# Mutating a helical minibinder against RimM

The target is the ribosome maturation factor RimM from Eubacteriales. The binding site lies toward its C-terminal end, where short strands and loops present a mixture of hydrophobic and acidic side chains.

Target sequence: MQNYLPACKIVTTHGVRGEMKALPLCDGAEFLAKCKRLFAAADGAGEVRVLGVRPQGNMILLRLEGVGDMDAARARVGRTYYFAKGDVRLPKGRYFIDDLLGCRVVDAATGAEYGTLTDVDHPAAQDIYTVTDAQGGTHMLPAVPEFVQKIDLETRTITVTPIDGMFTEAVNGDKE

Starting binder: MKMSKKERKRLIRRLERLFERFLKIFSELYGLTPEQEEEIREEFKEMLKEIREEGSDGKGLRYYMYQLFDIFFRVARR

Here is the predicted structure of the unmutated complex.
Amino acid sequence: MQNYLPACKIVTTHGVRGEMKALPLCDGAEFLAKCKRLFAAADGAGEVRVLGVRPQGNMILLRLEGVGDMDAARARVGRTYYFAKGDVRLPKGRYFIDDLLGCRVVDAATGAEYGTLTDVDHPAAQDIYTVTDAQGGTHMLPAVPEFVQKIDLETRTITVTPIDGMFTEAVNGDKE
Amino acid sequence: MKMSKKERKRLIRRLERLFERFLKIFSELYGLTPEQEEEIREEFKEMLKEIREEGSDGKGLRYYMYQLFDIFFRVARR
């Protein structure tokens, strides 16, 4: 599991005092406003203090310690900044997608292994898990309590109660 | 890419089978009213009508499964 996750990517400068326009790579400006520090690398190197975050449409305006003028901001364009997972408290029952990917998916009643969680999609109000079986077939599972009984990140196992037929007919055939 | 007539009929049969299974389970889990079940059936019929009349335009079972889940959750959670 990664200890640091992408928070935002610097797109361009904003003004002359070092503010930068960035694309959120997480849950947007509200989440980033709670981050007091970010990191310049995925391994946690390059810690910088966040001096301010404000929304701008689908983007954010970000101010970082050490980035006080346009030239300093320009030097950061294209960089991805990361947040530490330990700096964030998720509500009960919520998980970072990065922690879920790769988990084994097993039947709650029988223990039968259906496959590995390989993707999480948000096509509408509901998250959809993609489970890839040993043959490379993909299966779709709504991530709701009625179907997902337990997520155990210590054993990296997701325990499910699927709808009949959900794992017997893959959706990645000749019609995807 | 355009589906053959045979492939389209197969897709529709698979969707109908899955729809009935999902509807039964969702009705039990969410306590759907007859009005909610009828609304879900109407939206599903419209989806199938589009497949029959216009074809899937290269869309397969996965795409329509997303649409089916959307129908169920939108109605079940109102």

The 78-residue binder faces the site with helices 1 and 3. Residues numbered up to 78 below are the binder's, and those above 100 are the target's. Each trial mutates the best design so far, called the template, and is compared with it. Nothing here is measured: all structures and outcomes are computed predictions.

## Trial 1: phenylalanine 69 to leucine

Phe69, on helix 3, packs against the target's Ile128, Met140 and Pro142. The predicted binding call for leucine is a loss, and the template stays. The mutant cannot be placed reliably on the target. Leucine is hydrophobic too, so this patch probably needs the ring's size or flat shape.

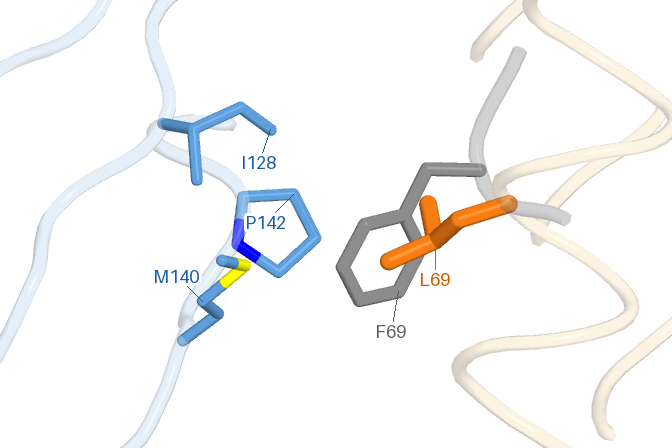
Phenylalanine 69 (gray, old) to leucine (orange, new), with the target's Ile128, Met140 and Pro142 (blue). Each close-up shows one of several predicted models, with close polar atoms joined by dashes; the text counts only contacts that most of the models share.

## Trial 2: leucine 29 to histidine, arginine 62 to asparagine

Leu29, on helix 1, rests on Glu146 and Phe147. Arg62, on helix 3, forms a salt bridge with Asp121, hydrogen-bonds to Thr130 and touches Val171. After these mutations, the binder is predicted to bind about as before, so neither is kept. It shifts, bringing His29 against Ile163 and Asn62 against Asp121. New packing, including Phe26 on Met166, may offset the lost salt bridges.

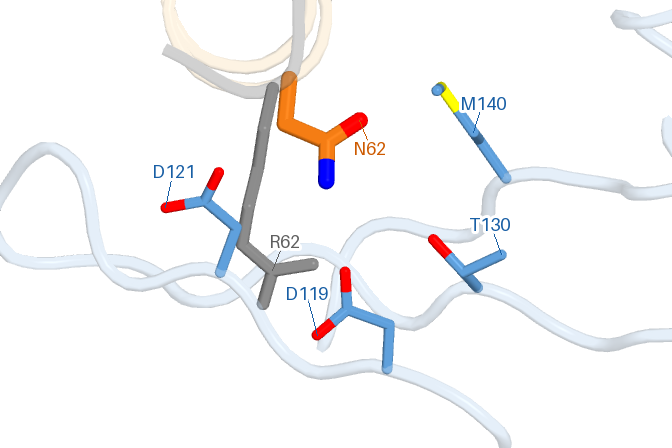
Arginine 62 to asparagine near Asp121, Thr130 and Met140, with the old binder overlaid on the new pose.

## Trial 3: arginine 10 to alanine, leucine 61 to phenylalanine, phenylalanine 69 to alanine, phenylalanine 73 to methionine

Arg10 has no steady partner. Along helix 3, Leu61 touches Val171, Phe69 covers the Ile128 patch, and Phe73 meets Gln126, Pro142 and Val144. Relative to the template, the set seems to disfavor the modelled complex and is dropped. No dependable pose emerges. Removing both central rings is a plausible cause, though neither change is isolated.

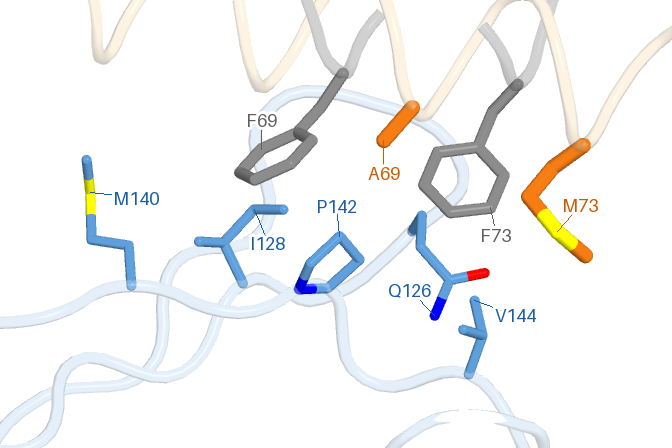
Phenylalanine 73 to methionine and phenylalanine 69 to alanine, near Gln126, Ile128, Met140 and Pro142.

## Trial 4: lysine 59 to glutamine, leucine 61 to phenylalanine

Lys59 sits in a loop without a lasting target contact, while Leu61 leans on Val171. Predicted binding moves neither up nor down, and the template stands. Gln59 remains unengaged and Phe61 still meets Val171, suggesting room for a ring but no reward for it.

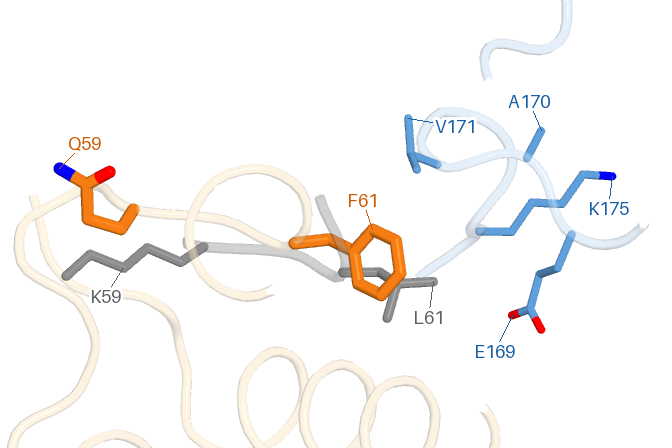
Leucine 61 to phenylalanine and lysine 59 to glutamine, near Val171 and Lys175.

## Trial 5: arginine 17 to asparagine, arginine 62 to asparagine, methionine 65 to leucine, arginine 77 to glutamate

Arg17 pairs with Glu169, Arg62 with Asp121. On helix 3, Met65 packs on Met140 and Arg77 hydrogen-bonds to Gln126. The computed call is no change, and none is retained. In a shifted pose, Asn62 hydrogen-bonds to Thr138, Glu77 grazes Ala124 and Ala125, and Asn17 and Leu65 lack steady partners. These arginines appear replaceable despite the acidic surface.

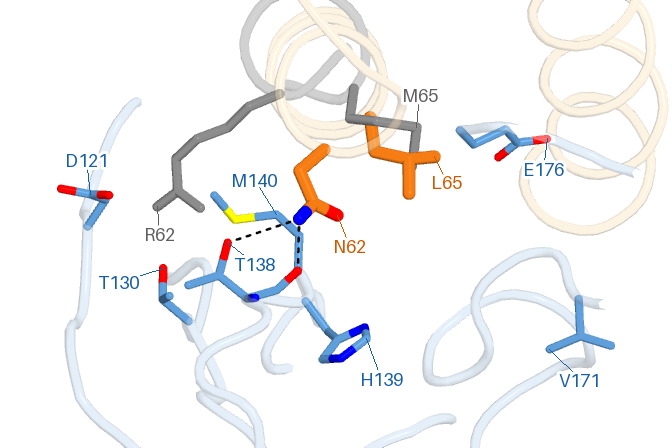
Arginine 62 to asparagine and methionine 65 to leucine, near Asp121, Thr138 and Met140.

## Trial 6: methionine 3 to tyrosine, leucine 29 to alanine

Met3, in the N-terminal loop, has no regular partner; Leu29 touches Glu146 and Phe147. With both mutated, the binder is expected to bind much as before, so the template remains. Tyr3 stays free and Ala29 keeps only Glu146. Leucine's reach to Phe147 apparently contributes little.

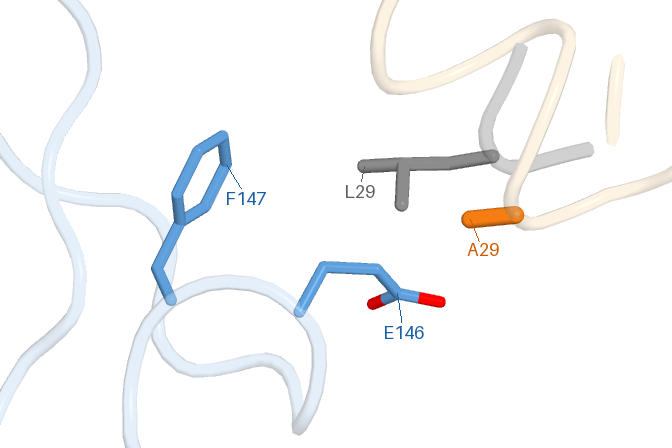
Leucine 29 to alanine, beside Glu146 and Phe147.

## Trial 7: glutamate 7 to aspartate, methionine 65 to alanine, aspartate 70 to histidine, phenylalanine 73 to tyrosine

Glu7, on helix 1, is unengaged. Met65 contacts Met140, Asp70 brushes Ala124, and Phe73 lies on Gln126, Pro142 and Val144. The set is predicted to disfavor complex formation and is discarded. The binder's placement becomes uncertain. Alanine may leave a gap over Met140, or tyrosine's hydroxyl may fit poorly near Pro142.

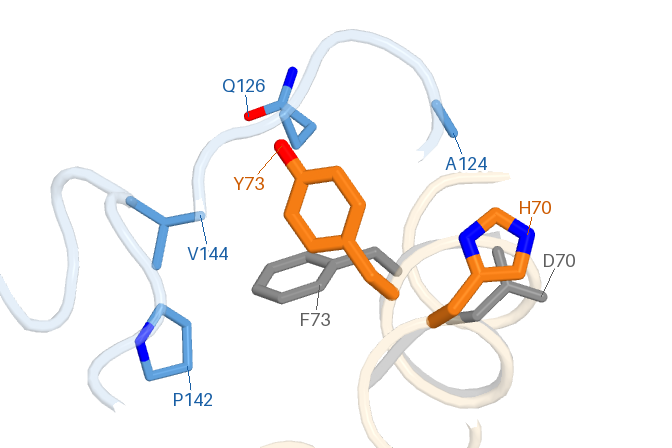
Phenylalanine 73 to tyrosine and aspartate 70 to histidine, near Ala124, Gln126 and Pro142.

## Trial 8: phenylalanine 22 to leucine, glycine 60 to alanine

Phe22, on helix 1, packs on Ile163, and the loop residue Gly60 skims Lys175. Modelled binding holds level, leaving the template in place. Leu22 only grazes Met166, and Ala60 has no steady contact. Phenylalanine's contact with Ile163 seems to be worth little by itself.

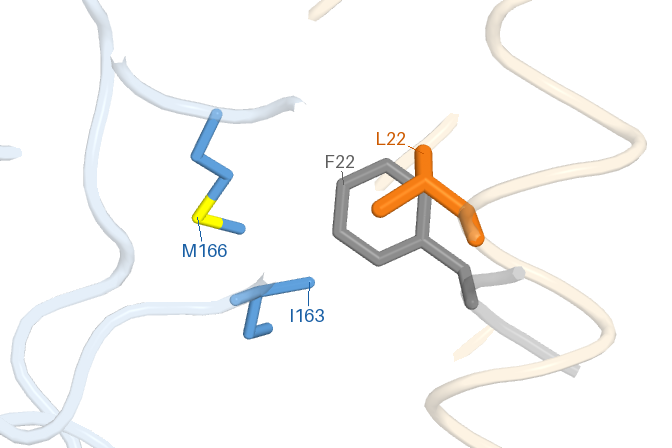
Phenylalanine 22 to leucine, near Ile163 and Met166.

## Trial 9: glutamate 7 to glutamine, phenylalanine 73 to arginine

Glu7 has no settled partner, whereas Phe73 sits against Gln126, Pro142 and Val144. The predicted call is a loss, and the pair is dropped. No reliable complex emerges. Position 73 is the likelier cause, since a flexible, charged chain replaces a ring on a largely nonpolar surface.

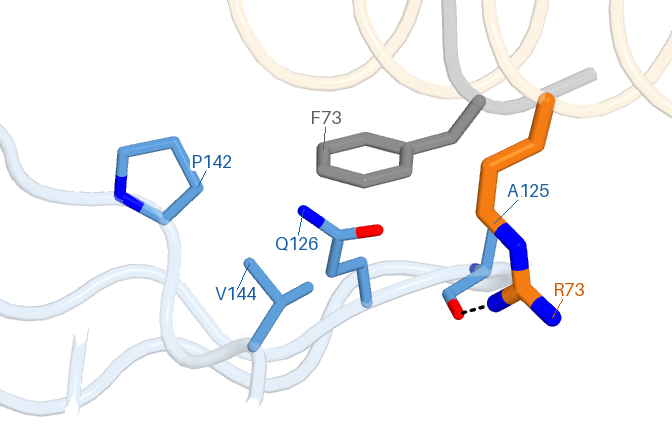
Phenylalanine 73 to arginine, near Gln126, Pro142 and Val144.

## Trial 10: arginine 21 to aspartate, tyrosine 30 to phenylalanine, arginine 62 to glutamine, arginine 77 to asparagine

On helix 1, Arg21 brushes Asp164 and Gly165, and Tyr30 hydrogen-bonds to Glu146. Arg62 pairs with Asp121, and Arg77 bonds to Gln126. After these mutations, predicted binding is looser, so the template stays. The pose is unresolved. Asp21 may repel Asp164, and Phe30 lacks the bonding hydroxyl, but the effects cannot be separated.

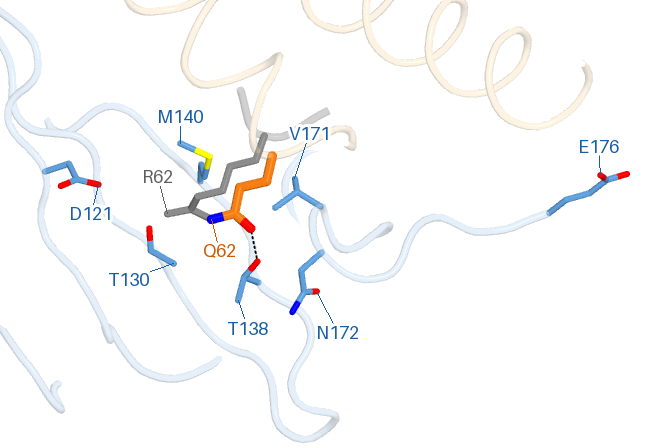
Arginine 62 to glutamine, near Asp121, Thr130 and Val171.

## Trial 11: phenylalanine 22 to tyrosine, phenylalanine 26 to leucine

These helix 1 neighbors pack on Ile163 and Phe147, respectively. Relative to the template, the pair seems to favor the modelled complex, and both are carried forward. Tyr22 spans Phe147, Ile163 and Met166, while Leu26 only skims Phe147. The smaller leucine may let tyrosine settle into this hydrophobic cluster, though neither is tested alone.

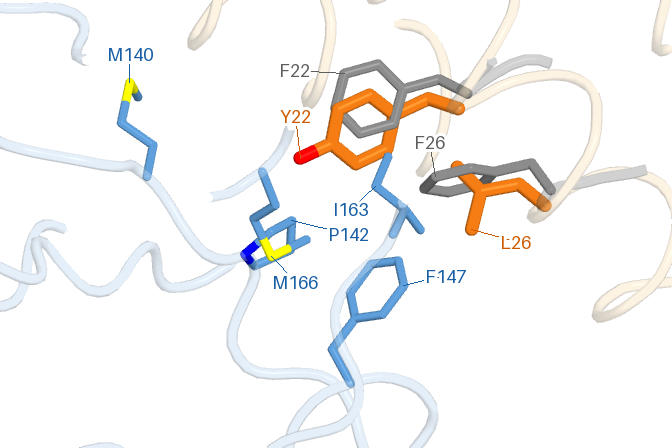
Phenylalanine 22 to tyrosine and phenylalanine 26 to leucine, near Phe147, Ile163 and Met166.

## Trial 12: leucine 26 to arginine, tyrosine 66 to tryptophan

Leu26 lightly touches Phe147. Tyr66, on helix 3, hydrogen-bonds to Asp121 and packs on Pro123, Ile128 and Met140. Predicted binding moves downward, and neither is kept. The binder has no convincing placement. Tryptophan is bulkier and lacks the hydroxyl, while arginine brings charge to a hydrophobic cluster; either could be responsible.

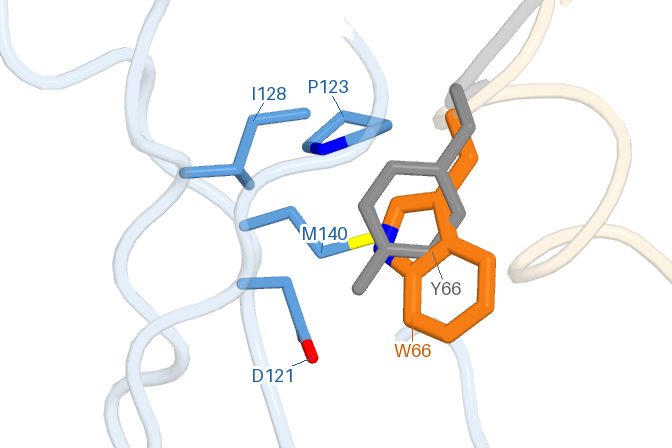
Tyrosine 66 to tryptophan, near Asp121, Pro123, Ile128 and Met140.

## Trial 13: glutamate 7 to aspartate, arginine 17 to histidine, leucine 29 to phenylalanine, phenylalanine 69 to arginine

Glu7 now grazes Lys175 and Glu176, Arg17 pairs with Glu169, Leu29 touches Glu146, and Phe69 covers Ile128, Met140 and Pro142. The computed call is a large loss, and the template stands. No trustworthy pose remains. Burying a charge at 69, where even leucine falls short, is the leading suspect.

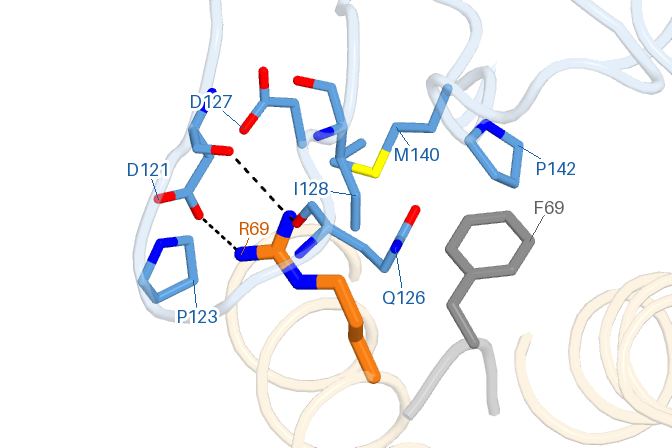
Phenylalanine 69 to arginine, near Ile128, Met140 and Pro142.

## Trial 14: arginine 62 to asparagine, aspartate 70 to leucine

Arg62 bonds to Asp121 and Thr130 and touches Met140 and Val171; Asp70 rests on Ala124. After these mutations, the binder is predicted to bind tighter and becomes the template. The pose shifts, with Asn62 hydrogen-bonding to Thr138 and Leu70 packing on Pro123. Leucine plausibly suits proline's nonpolar ring. Asn62 earlier appeared in neutral combinations, so the gain may depend on Leu70 or the altered template.

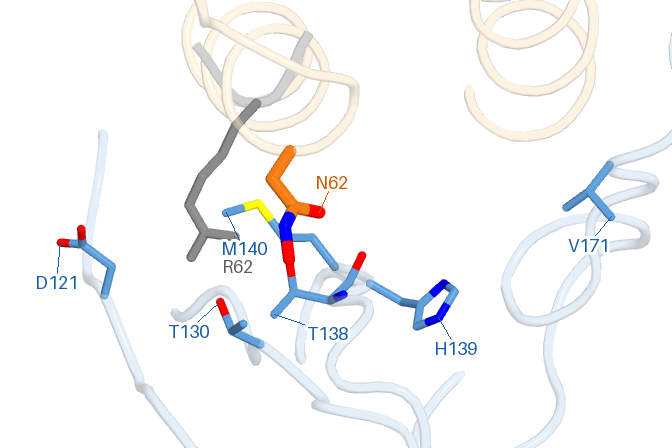
Arginine 62 to asparagine, near Asp121, Thr130, Thr138 and Met140.

## Trial 15: tyrosine 30 to phenylalanine, phenylalanine 69 to glutamine

Tyr30 now hydrogen-bonds to Gln126, and Phe69 packs on Ile128 and Pro142. The pair is predicted to disfavor complex formation strongly and is discarded. The binder cannot be positioned with confidence. A polar amide probably suits the hydrophobic patch poorly, and losing Tyr30's hydroxyl may add to the cost.

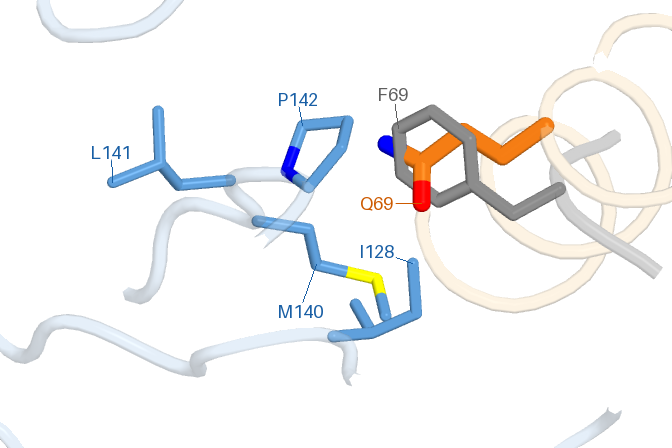
Phenylalanine 69 to glutamine, near Ile128, Met140 and Pro142.

## Trial 16: leucine 29 to histidine

Leu29 now lies against Val144 and Glu146. Predicted binding moves upward, and histidine joins the template. His29 keeps both contacts and adds a hydrogen bond to Glu146, which leucine's side chain cannot make and which probably explains the gain. In trial 2, His29 faced Ile163 instead, so its value seems to depend on the pose.

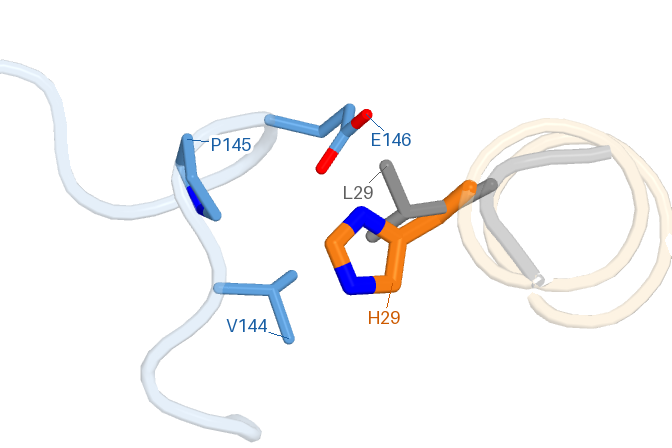
Leucine 29 to histidine, beside Val144, Pro145 and Glu146.

## Trial 17: isoleucine 25 to threonine, leucine 70 to phenylalanine

Ile25, on helix 1, packs on Glu146 and Phe147, and Leu70 on Pro123. The modelled call is a loss, so the template stays. Both replacements keep those partners, and Phe70 adds Ala124, though His29 leaves Val144 and Arg21 leaves Ile163. The contacts do not clearly explain the result; threonine may cover Phe147 less well.

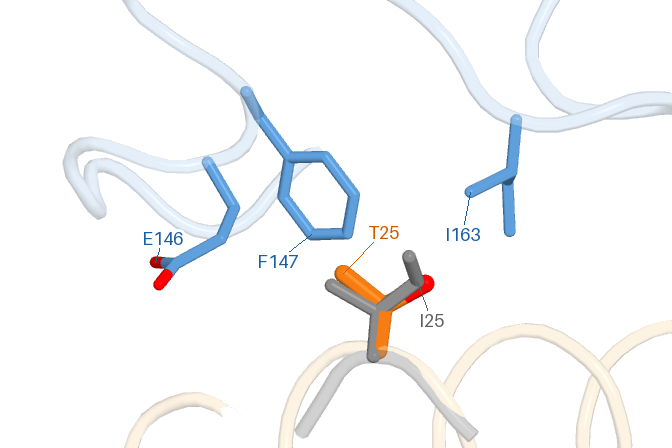
Isoleucine 25 to threonine, near Glu146, Phe147 and Ile163.

## Trial 18: glutamate 7 to arginine, leucine 11 to isoleucine, methionine 65 to leucine, arginine 77 to glutamate

Glu7 and Leu11, early in helix 1, lack steady partners. Met65 grazes Met140, and Arg77 brushes Ala124. After these mutations, the binder is expected to bind tighter, and all are kept. Arg7 forms a salt bridge and a backbone hydrogen bond with Asp174, which Ile11 also touches. Leu65 packs on Met140, and Glu77 bonds to the backbone of Ala125. Reversing the charge at 7 plausibly suits the acidic tail, but the credit cannot be divided.

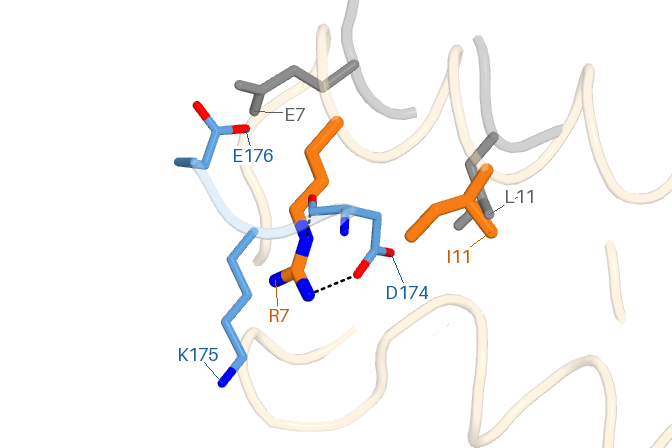
Glutamate 7 to arginine and leucine 11 to isoleucine, near Asp174, Lys175 and Glu176.

## The final design

The best design combines the mutations from trials 11, 14, 16 and 18. It is predicted to bind far better than the start, with a confidently modelled interface.

Final binder: MKMSKKRRKRIIRRLERLFERYLKILSEHYGLTPEQEEEIREEFKEMLKEIREEGSDGKGLNYYLYQLFLIFFRVAER

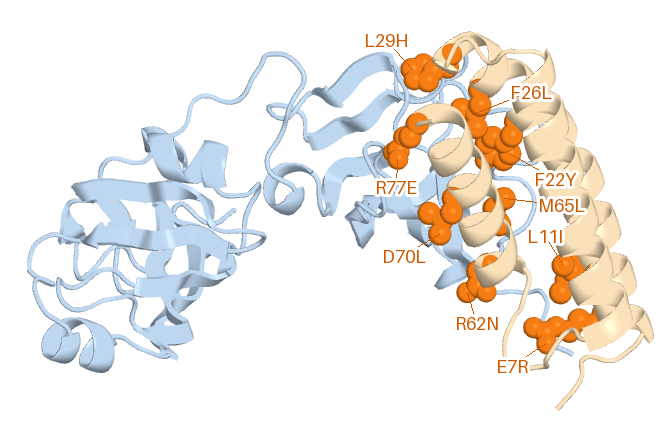
The final complex, with the target pale blue, the binder pale orange and side chains differing from the start as orange spheres.

## What RimM wants from a binder

The predictions favor an aromatic core on helix 3: Phe69 over Ile128, Met140 and Pro142, Phe73 beside it on Pro123, Gln126 and Pro142, and Tyr66 offering its hydroxyl to Asp121. Leucines at 65 and 70 flank this core, against Met140 and Pro123.

On helix 1, they favor Tyr22 with the smaller Leu26. In the final model, Tyr22 packs among Pro142, Phe147, Ile163 and Met166 and hydrogen-bonds to the backbone of Met140. Ile25 covers Phe147, and His29 bonds to Glu146, the only gain traced to a single mutation. Arginines at 7, 14 and 21 meet the target's Asp174, Glu169 and Asp164, whereas 62 and 77 need no positive charge.

The predictions argue most clearly against replacing Phe69, whether with smaller, polar or charged residues. Replacing Tyr30, Tyr66 or Phe73, or putting threonine at 25, arginine at 26 or aspartate at 21, also looks unfavorable, although those mutations are only seen alongside others.